Biochemist: The target is a 4-oxalocrotonate tautomerase family enzyme from Eubacteriales: MPLIRIEMIKGKSSEYKKTLLDSVHEGLEESIGIPDWDRFQRIIEIDREDFETSPEKTDDFMIIEITMFPGRTKEQKKTLIETVTKKLTSSLSIRPEDVFIVINEPSDENWGMAGKQRQV

The starting minibinder is: SDEDRDRGRNYTREDVLELIRLFEQRGERLMRYFRENPDDEGLRRMFERTARRYERFYRKVQRGEGSNQELMREIRRLMRSVNMIYVFLFE

The two are predicted to dock like this:
């Protein structure tokens, strides 16, 4: 049940954003075996003037935050990062330099659902 | 991924029944959990809403209503809902 937050610059078409969401999820499926229906993603579009980046980044720059339960190895997370980046660059014709991925793995006590703290 | 390519293919009734079996398996585990844990009211209410949606869906299947594509979309959404609760509690 990875939770996906994608921050990007406003201006991309609905089809571009659909391909983006599909490509990120395909990367999760292929790298860490997430089922196709286990999909919790959102896009946050930011005005160019409010999205501070470095000068070498383009209007394709995006930040992808992947929040998931702890327990995956360093190697699994490396494969996740590489696979998602490759899916995006291939499907959107963007550069890997414009894809910035952060993985968050909060410990069990930092997860709550419907007022219950996770206790695995 | 193979699963993304499958979204465009013709699904069979057996494909739908396979996800129904998985849903029911996880639902049974959750029903036992909520009997044993009466204080988890918020999660129980989430599950009960999902179970009511599932019952309506299952009646469509029993009546032979809906294309396999439509039923696959519905059961995948139900699986997402039940699995969210299931993995939160047990995995």
């Amino acid at each position: 049940m990875p939770l996906i937050r994608i921050e990007m610059i406003k201006g991309k078409s609905s089809e571009y954003k659909k391909t983006l969401l599909d490509s990120v999820h395909e990367g999760l499926e292929e790298s860490i075996g997430i089922p196709d229906w286990d999909r919790f993603q959102r896009i946050i579009e930011i005005d160019r003037e409010d999205f501070e980046t470095s000068p070498e980044k383009t209007d394709d720059f995006m930040i992808i935050e992947i929040t998931m339960f702890p327990g995956r190895t360093k190697e699994q997370k490396k494969t996740l990062i590489e696979t998602v980046t490759k899916k995006l660059t291939s499907s959107l014709s963007i550069r890997p330099e414009d894809v910035f991925i952060v993985i968050n793995e909060p410990s069990d006590e930092n997860w709550g659902m419907a007022g219950k703290q996770r206790q695995v | 991924s193979d699963e993304d390519r499958d979204r465009g293919r013709n699904y069979t009734r057996e494909d739908v029944l396979e996800l129904i079996r998985l849903f029911e398996q996880r639902g049974e585990r959750l029903m036992r959990y909520f009997r044993e844990n009466p204080d988890d009211e918020g999660l129980r209410r989430m599950f009960e809403r999902t179970a009511r949606r599932y019952e309506r869906f299952y009646r469509k299947v029993q009546r032979g209503e809906g294309s396999n594509q439509e039923l696959m979309r519905e059961i995948r959404r139900l699986m997402r809902s039940v699995n969210m609760i299931y993995v939160f509690l047990f995995e």

All structures and binding effects here are computed, not measured.

Predict the direction in which F88S/L89P shifts affinity.

Structural biologist: Sharply downward in the prediction, with no reliable pose. Binder Phe88, on helix 3, lies against target Trp111, Gly112, Met113 and Lys116 through Arg118, while binder Leu89 touches Lys116. Serine probably empties that patch, and proline may disrupt the helix. The starting design remains the parent.

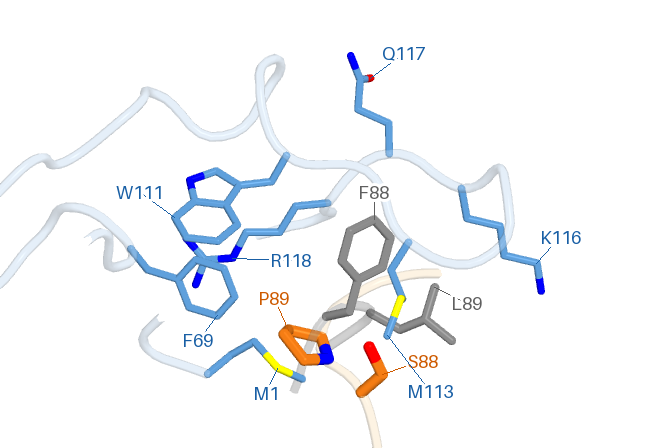
F88S/L89P near target Trp111, Met113 and Lys116, with old side chains gray, new ones orange and target residues blue. The close-ups each come from a single predicted structure, whose polar contacts are dashed; the description keeps to bonds found in a majority of the models.

Biochemist: Would R7W strengthen the binder's grip?

Structural biologist: No, predicted binding stays roughly where it was. Neither side chain makes steady target contact from this loop, and the parent stands.

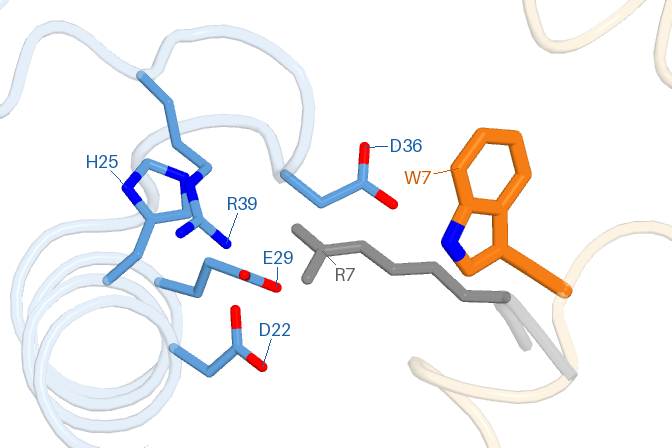
R7W with target Asp22, Asp36 and Arg39.

Biochemist: Does L22Y/M72S weaken the interaction?

Structural biologist: No, the modelled interaction tightens, making this the parent. Binder Leu22, on helix 1, only grazes target Trp37, and neither new residue makes steady contact. Elsewhere, binder Tyr11 gains a hydrogen bond to target Asp36, binder Arg76 loses its salt bridge there, and binder Arg7 reaches target Arg39. The benefit may be indirect, from either mutation.

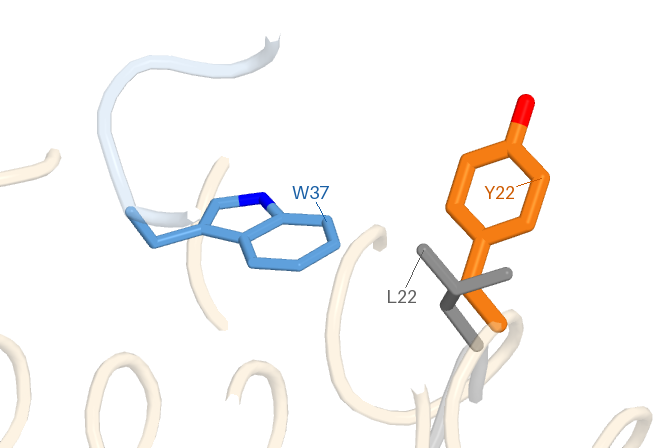
L22Y with target Trp37.

Biochemist: Which way does L19F/R80H shift affinity?

Structural biologist: Downward; affinity likely drops. Binder Arg80, on helix 3, rests against target Trp37 and Phe40. Histidine keeps Phe40 and hydrogen-bonds to the target's Arg39 backbone, but loses Trp37. Binder position 19 also loses its faint touch on Trp37, so poorer coverage of that ring may be responsible.

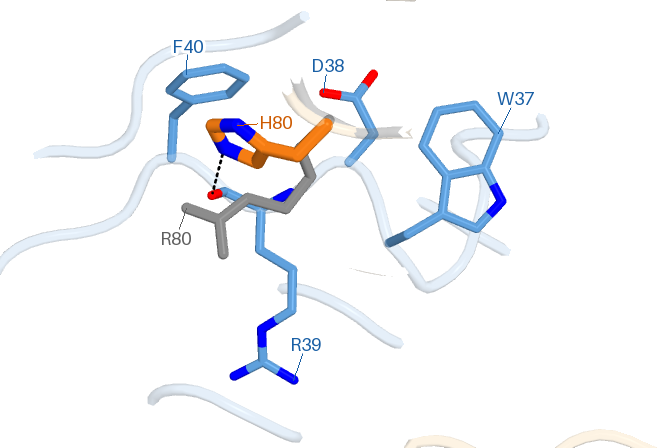
R80H with target Trp37, Arg39 and Phe40.

Biochemist: Would R7D strengthen binding?

Structural biologist: No, computed binding hardly moves, and the parent stays. Aspartate removes a positive charge beside target Arg39 but also loses the packing there, so the effects may cancel.

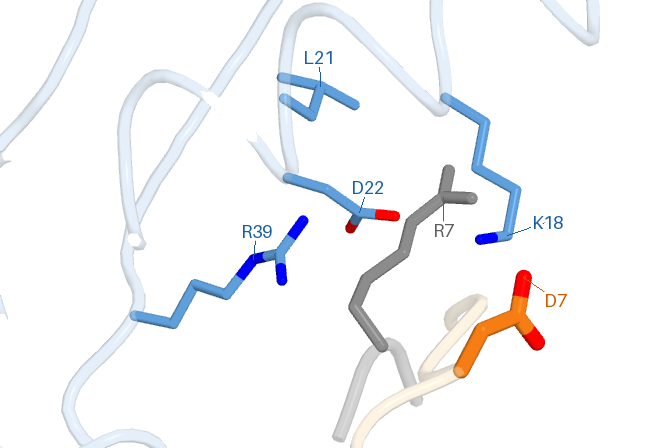
R7D with target Lys18 and Arg39.

Biochemist: Does D2H/E91D weaken the interaction?

Structural biologist: No, it is predicted to be essentially unaffected. Binder position 2 makes no steady contact either way, and position 91 hydrogen-bonds to target Arg118 through its backbone, which a shorter side chain preserves. Neither mutation is kept.

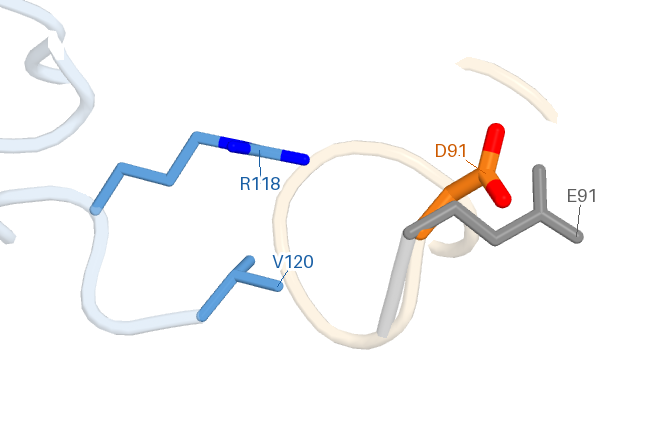
E91D with target Arg118 and Val120.

Biochemist: Predict how Y11A/L89K shifts affinity.

Structural biologist: Downward; affinity likely drops steeply. Alanine loses binder Tyr11's hydrogen bond and packing with target Asp36, although binder Arg76 regains its salt bridge. Binder Lys89 puts a positive charge beside target Lys116, where leucine offers nonpolar contact. Both could hurt.

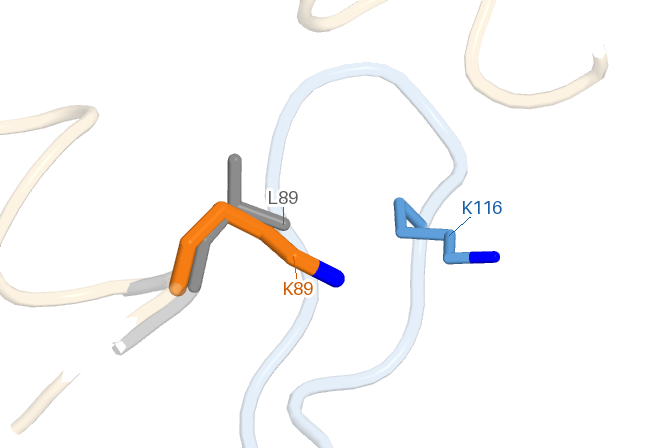
L89K with target Lys116.

Biochemist: Would Y11F/R76E strengthen the grip?

Structural biologist: No, it greatly weakens the modelled grip. Binder Phe11 lacks tyrosine's hydroxyl and loses contact with target Asp36. Binder Glu76 still touches target Trp37 but brings a negative charge near Asp36. That aspartate plausibly trades a partner for a repulsive neighbour.

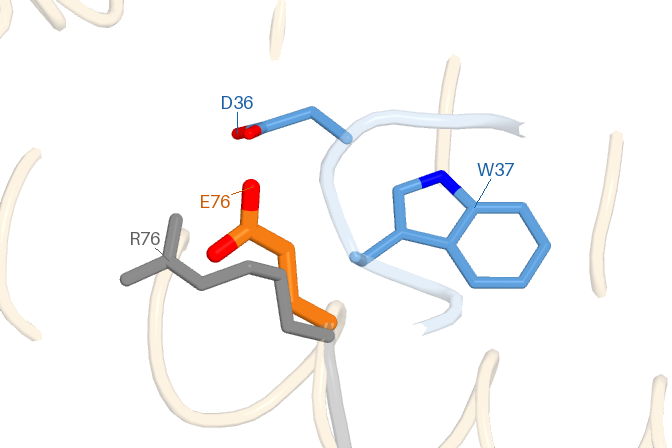
R76E with target Asp36 and Trp37.

Biochemist: Does L43H/L89T weaken the interaction?

Structural biologist: Yes, severely in the prediction. Binder Leu43, on helix 2, covers target Met113, Ala114 and Lys116. Histidine hydrogen-bonds to the Met113 backbone but leaves Ala114, while binder Thr89 merely brushes target Gln119. Binder positions 88 and 89 both lose Lys116, suggesting that the new bond cannot replace nonpolar packing.

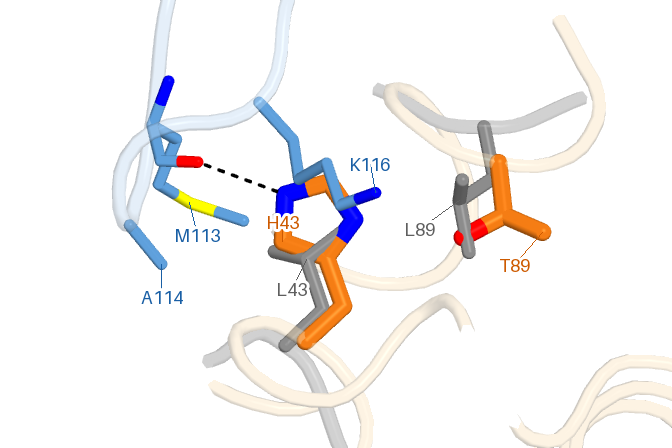
L43H/L89T with target Met113, Ala114 and Lys116.

Biochemist: Which way does M84L/F88E move affinity?

Structural biologist: Far downward in the model, which finds no dependable binding arrangement. Binder Met84 normally nestles against target Met1, Phe40 and Met113, where branched leucine may fit less well. Glutamate replaces binder Phe88's broad ring with a charge. Both mutants lacking that ring lose a reliable pose, though neither isolates it.

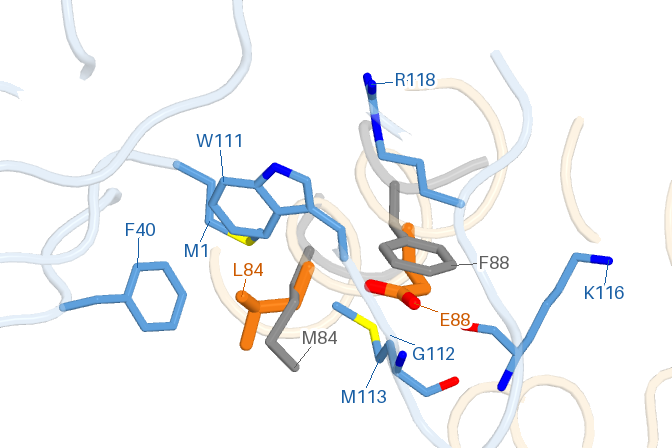
M84L/F88E laid onto the parent's pose, with target Met1, Phe40, Trp111 and Met113.

Biochemist: Would D15E strengthen binding?

Structural biologist: No, expected binding stays about level, so the parent remains. This helix 1 mutation keeps the charge, and neither residue steadily touches the target.

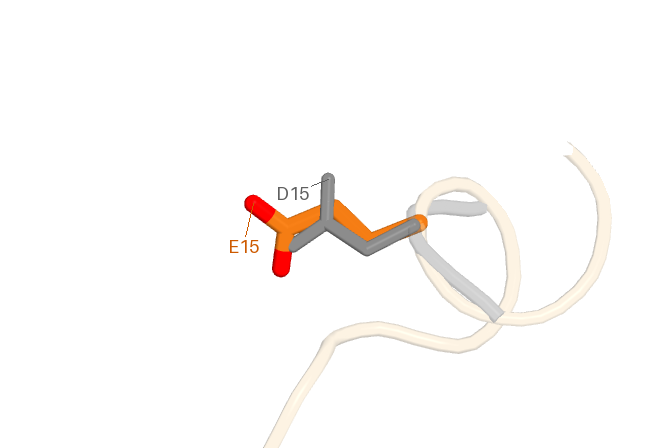
D15E, with no target residue close enough to draw.

Biochemist: Does R7W weaken the interaction in the present parent?

Structural biologist: No, the predicted interaction tightens, and this mutant becomes the parent. Binder Arg7 sits against the like-charged target Arg39, whereas tryptophan contacts both Arg39 and Trp37. Binder Arg5 also reaches target Lys18. Since R7D changes little, the ring's packing probably matters more than charge removal. R7W is neutral in the starting design, so L22Y/M72S may help position this loop.

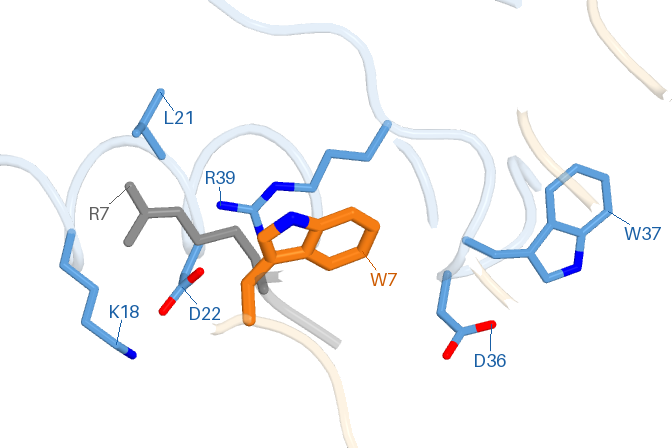
R7W with target Lys18, Trp37 and Arg39.

Biochemist: Predict the direction for W7R/Q62E.

Structural biologist: Downward; affinity likely falls. Binder position 7 gives up target Trp37 and Arg39, and its arginine settles beside the positive target Lys18. Binder position 62 has no steady contact, making the reversal the likelier cause.

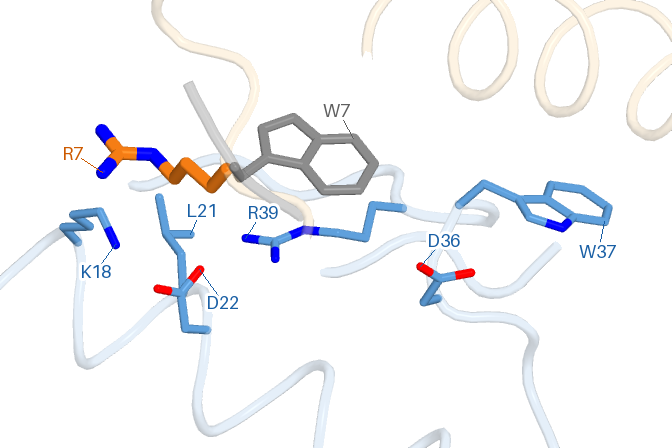
W7R with target Lys18, Trp37 and Arg39.

Biochemist: Would D40G strengthen the grip?

Structural biologist: No, it weakens the computed grip. Binder Asp40, in a loop, forms a salt bridge with target Lys116, which glycine scarcely touches. Binder Arg9 also loses its bridge to target Asp36. Lost charge pairing is a reasonable explanation.

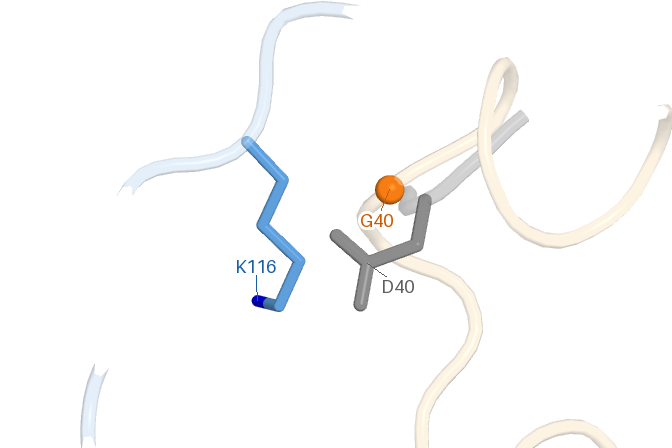
D40G with target Lys116.

Biochemist: Does Y11N/L89W weaken the interaction?

Structural biologist: Yes, the prediction is far weaker, with no trustworthy pose to inspect. Binder Asn11 may be too short to reach target Asp36, and binder Trp89 too bulky beside target Lys116, but both ideas are conjecture.

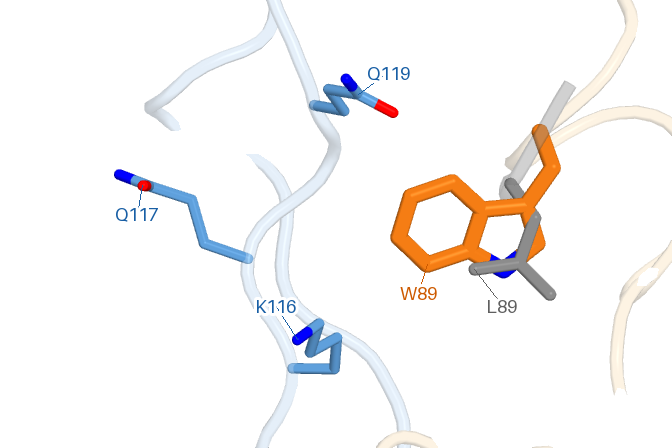
L89W with target Lys116, Gln117 and Gln119.

Biochemist: How does L43Y/N83I shift affinity?

Structural biologist: Downward; affinity likely drops a long way. Binder Tyr43 keeps leucine's contacts and adds a hydrogen bond to the target's Lys116 backbone, while binder Ile83 still touches target Trp37. However, binder Phe88 shifts toward target Met1, Phe69 and Gln119, losing Lys116, Gln117 and its backbone bond to Arg118. That rearrangement may be the cost, and either mutation could cause it.

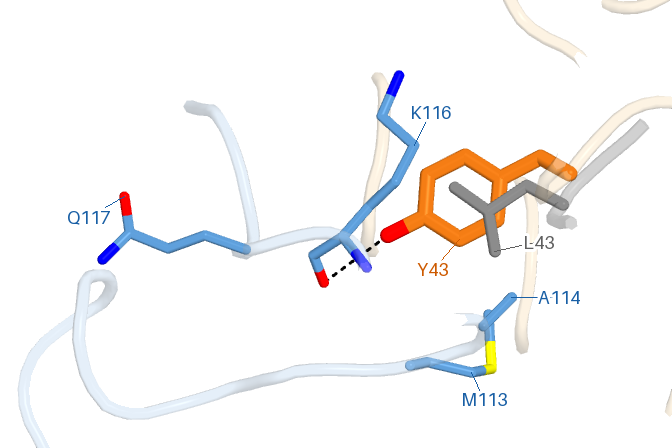
L43Y with target Met113, Ala114 and Lys116.

Biochemist: Would W7R/R32E strengthen binding?

Structural biologist: No, predicted binding weakens. Binder position 7 again trades target Trp37 and Arg39 for Lys18, and binder Arg80 slips off Trp37. Binder position 32 makes no steady contact, which again points toward the lost tryptophan.

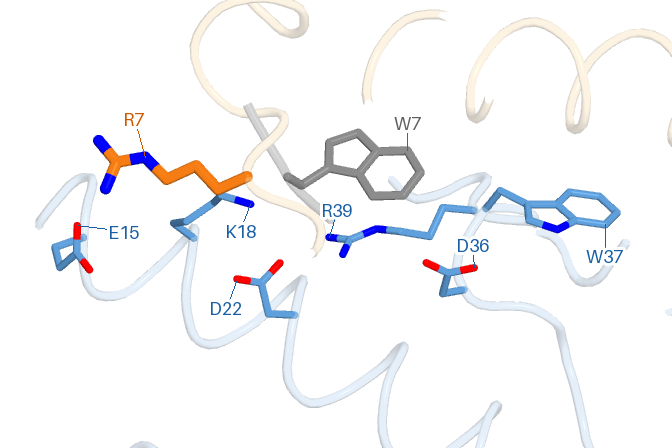
W7R with target Lys18, Trp37 and Arg39.

Biochemist: Does Y54F/M79L weaken the interaction?

Structural biologist: No, the modelled interaction tightens, and both mutations are kept. Binder Leu79, on helix 3, touches target Trp37 as methionine does, while binder position 54, on helix 2, has no steady target contact. Binder Arg5 gains a hydrogen bond to target Ser14, but contacts at the mutated positions don't explain the gain.

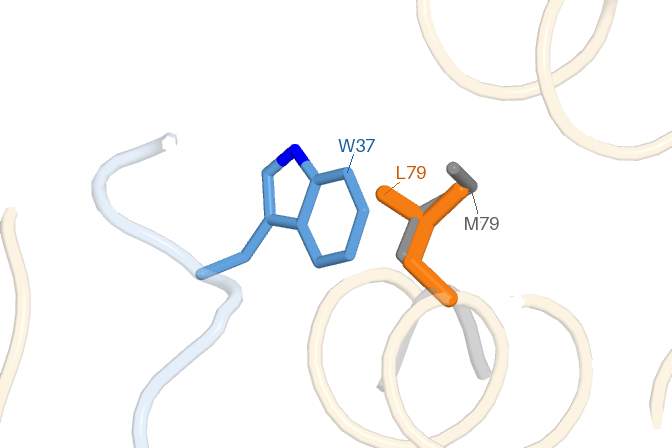
M79L with target Trp37.

Biochemist: Which design comes out best overall?

Structural biologist: The one carrying R7W/L22Y/Y54F/M72S/M79L, which has a confidently modelled interface and is predicted to bind far better than the start: SDEDRDWGRNYTREDVLELIRYFEQRGERLMRYFRENPDDEGLRRMFERTARRFERFYRKVQRGEGSNQELSREIRRLLRSVNMIYVFLFE

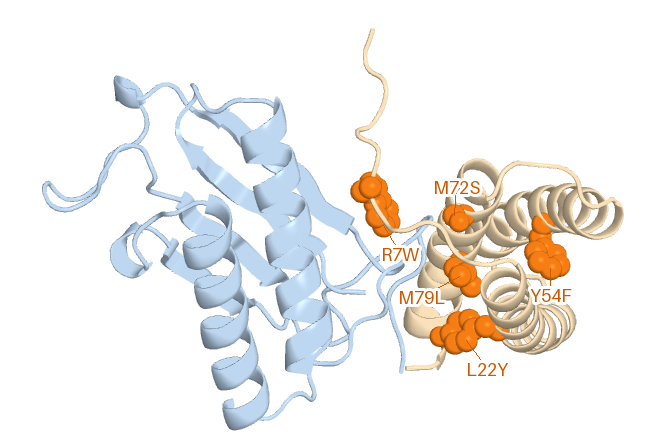
The final complex, with the target pale blue, the binder pale orange and side chains that differ from the start as orange spheres.

Biochemist: What does this target want from a binder?

Structural biologist: The predictions favor nonpolar coverage of two patches. Around target Met113 and Lys116, that means an aromatic ring at binder position 88, with Leu43, Met84 and Leu89 alongside and binder Asp40 pairing with the lysine. Around target Trp37, they favor binder Trp7, provided its loop can reach, with packing from binder Arg76, Leu79, Arg80 and Asn83. Next door, target Asp36 suits a long hydrogen-bond donor such as binder Tyr11.

They disfavor like charges beside target Asp36 or Lys116, polar replacements for the binder's hydrophobic contacts, and changes that displace binder Phe88, even when a hydrogen bond is gained. Most of this rests on paired mutations; only binder Trp7 and Asp40 have their predicted benefit isolated.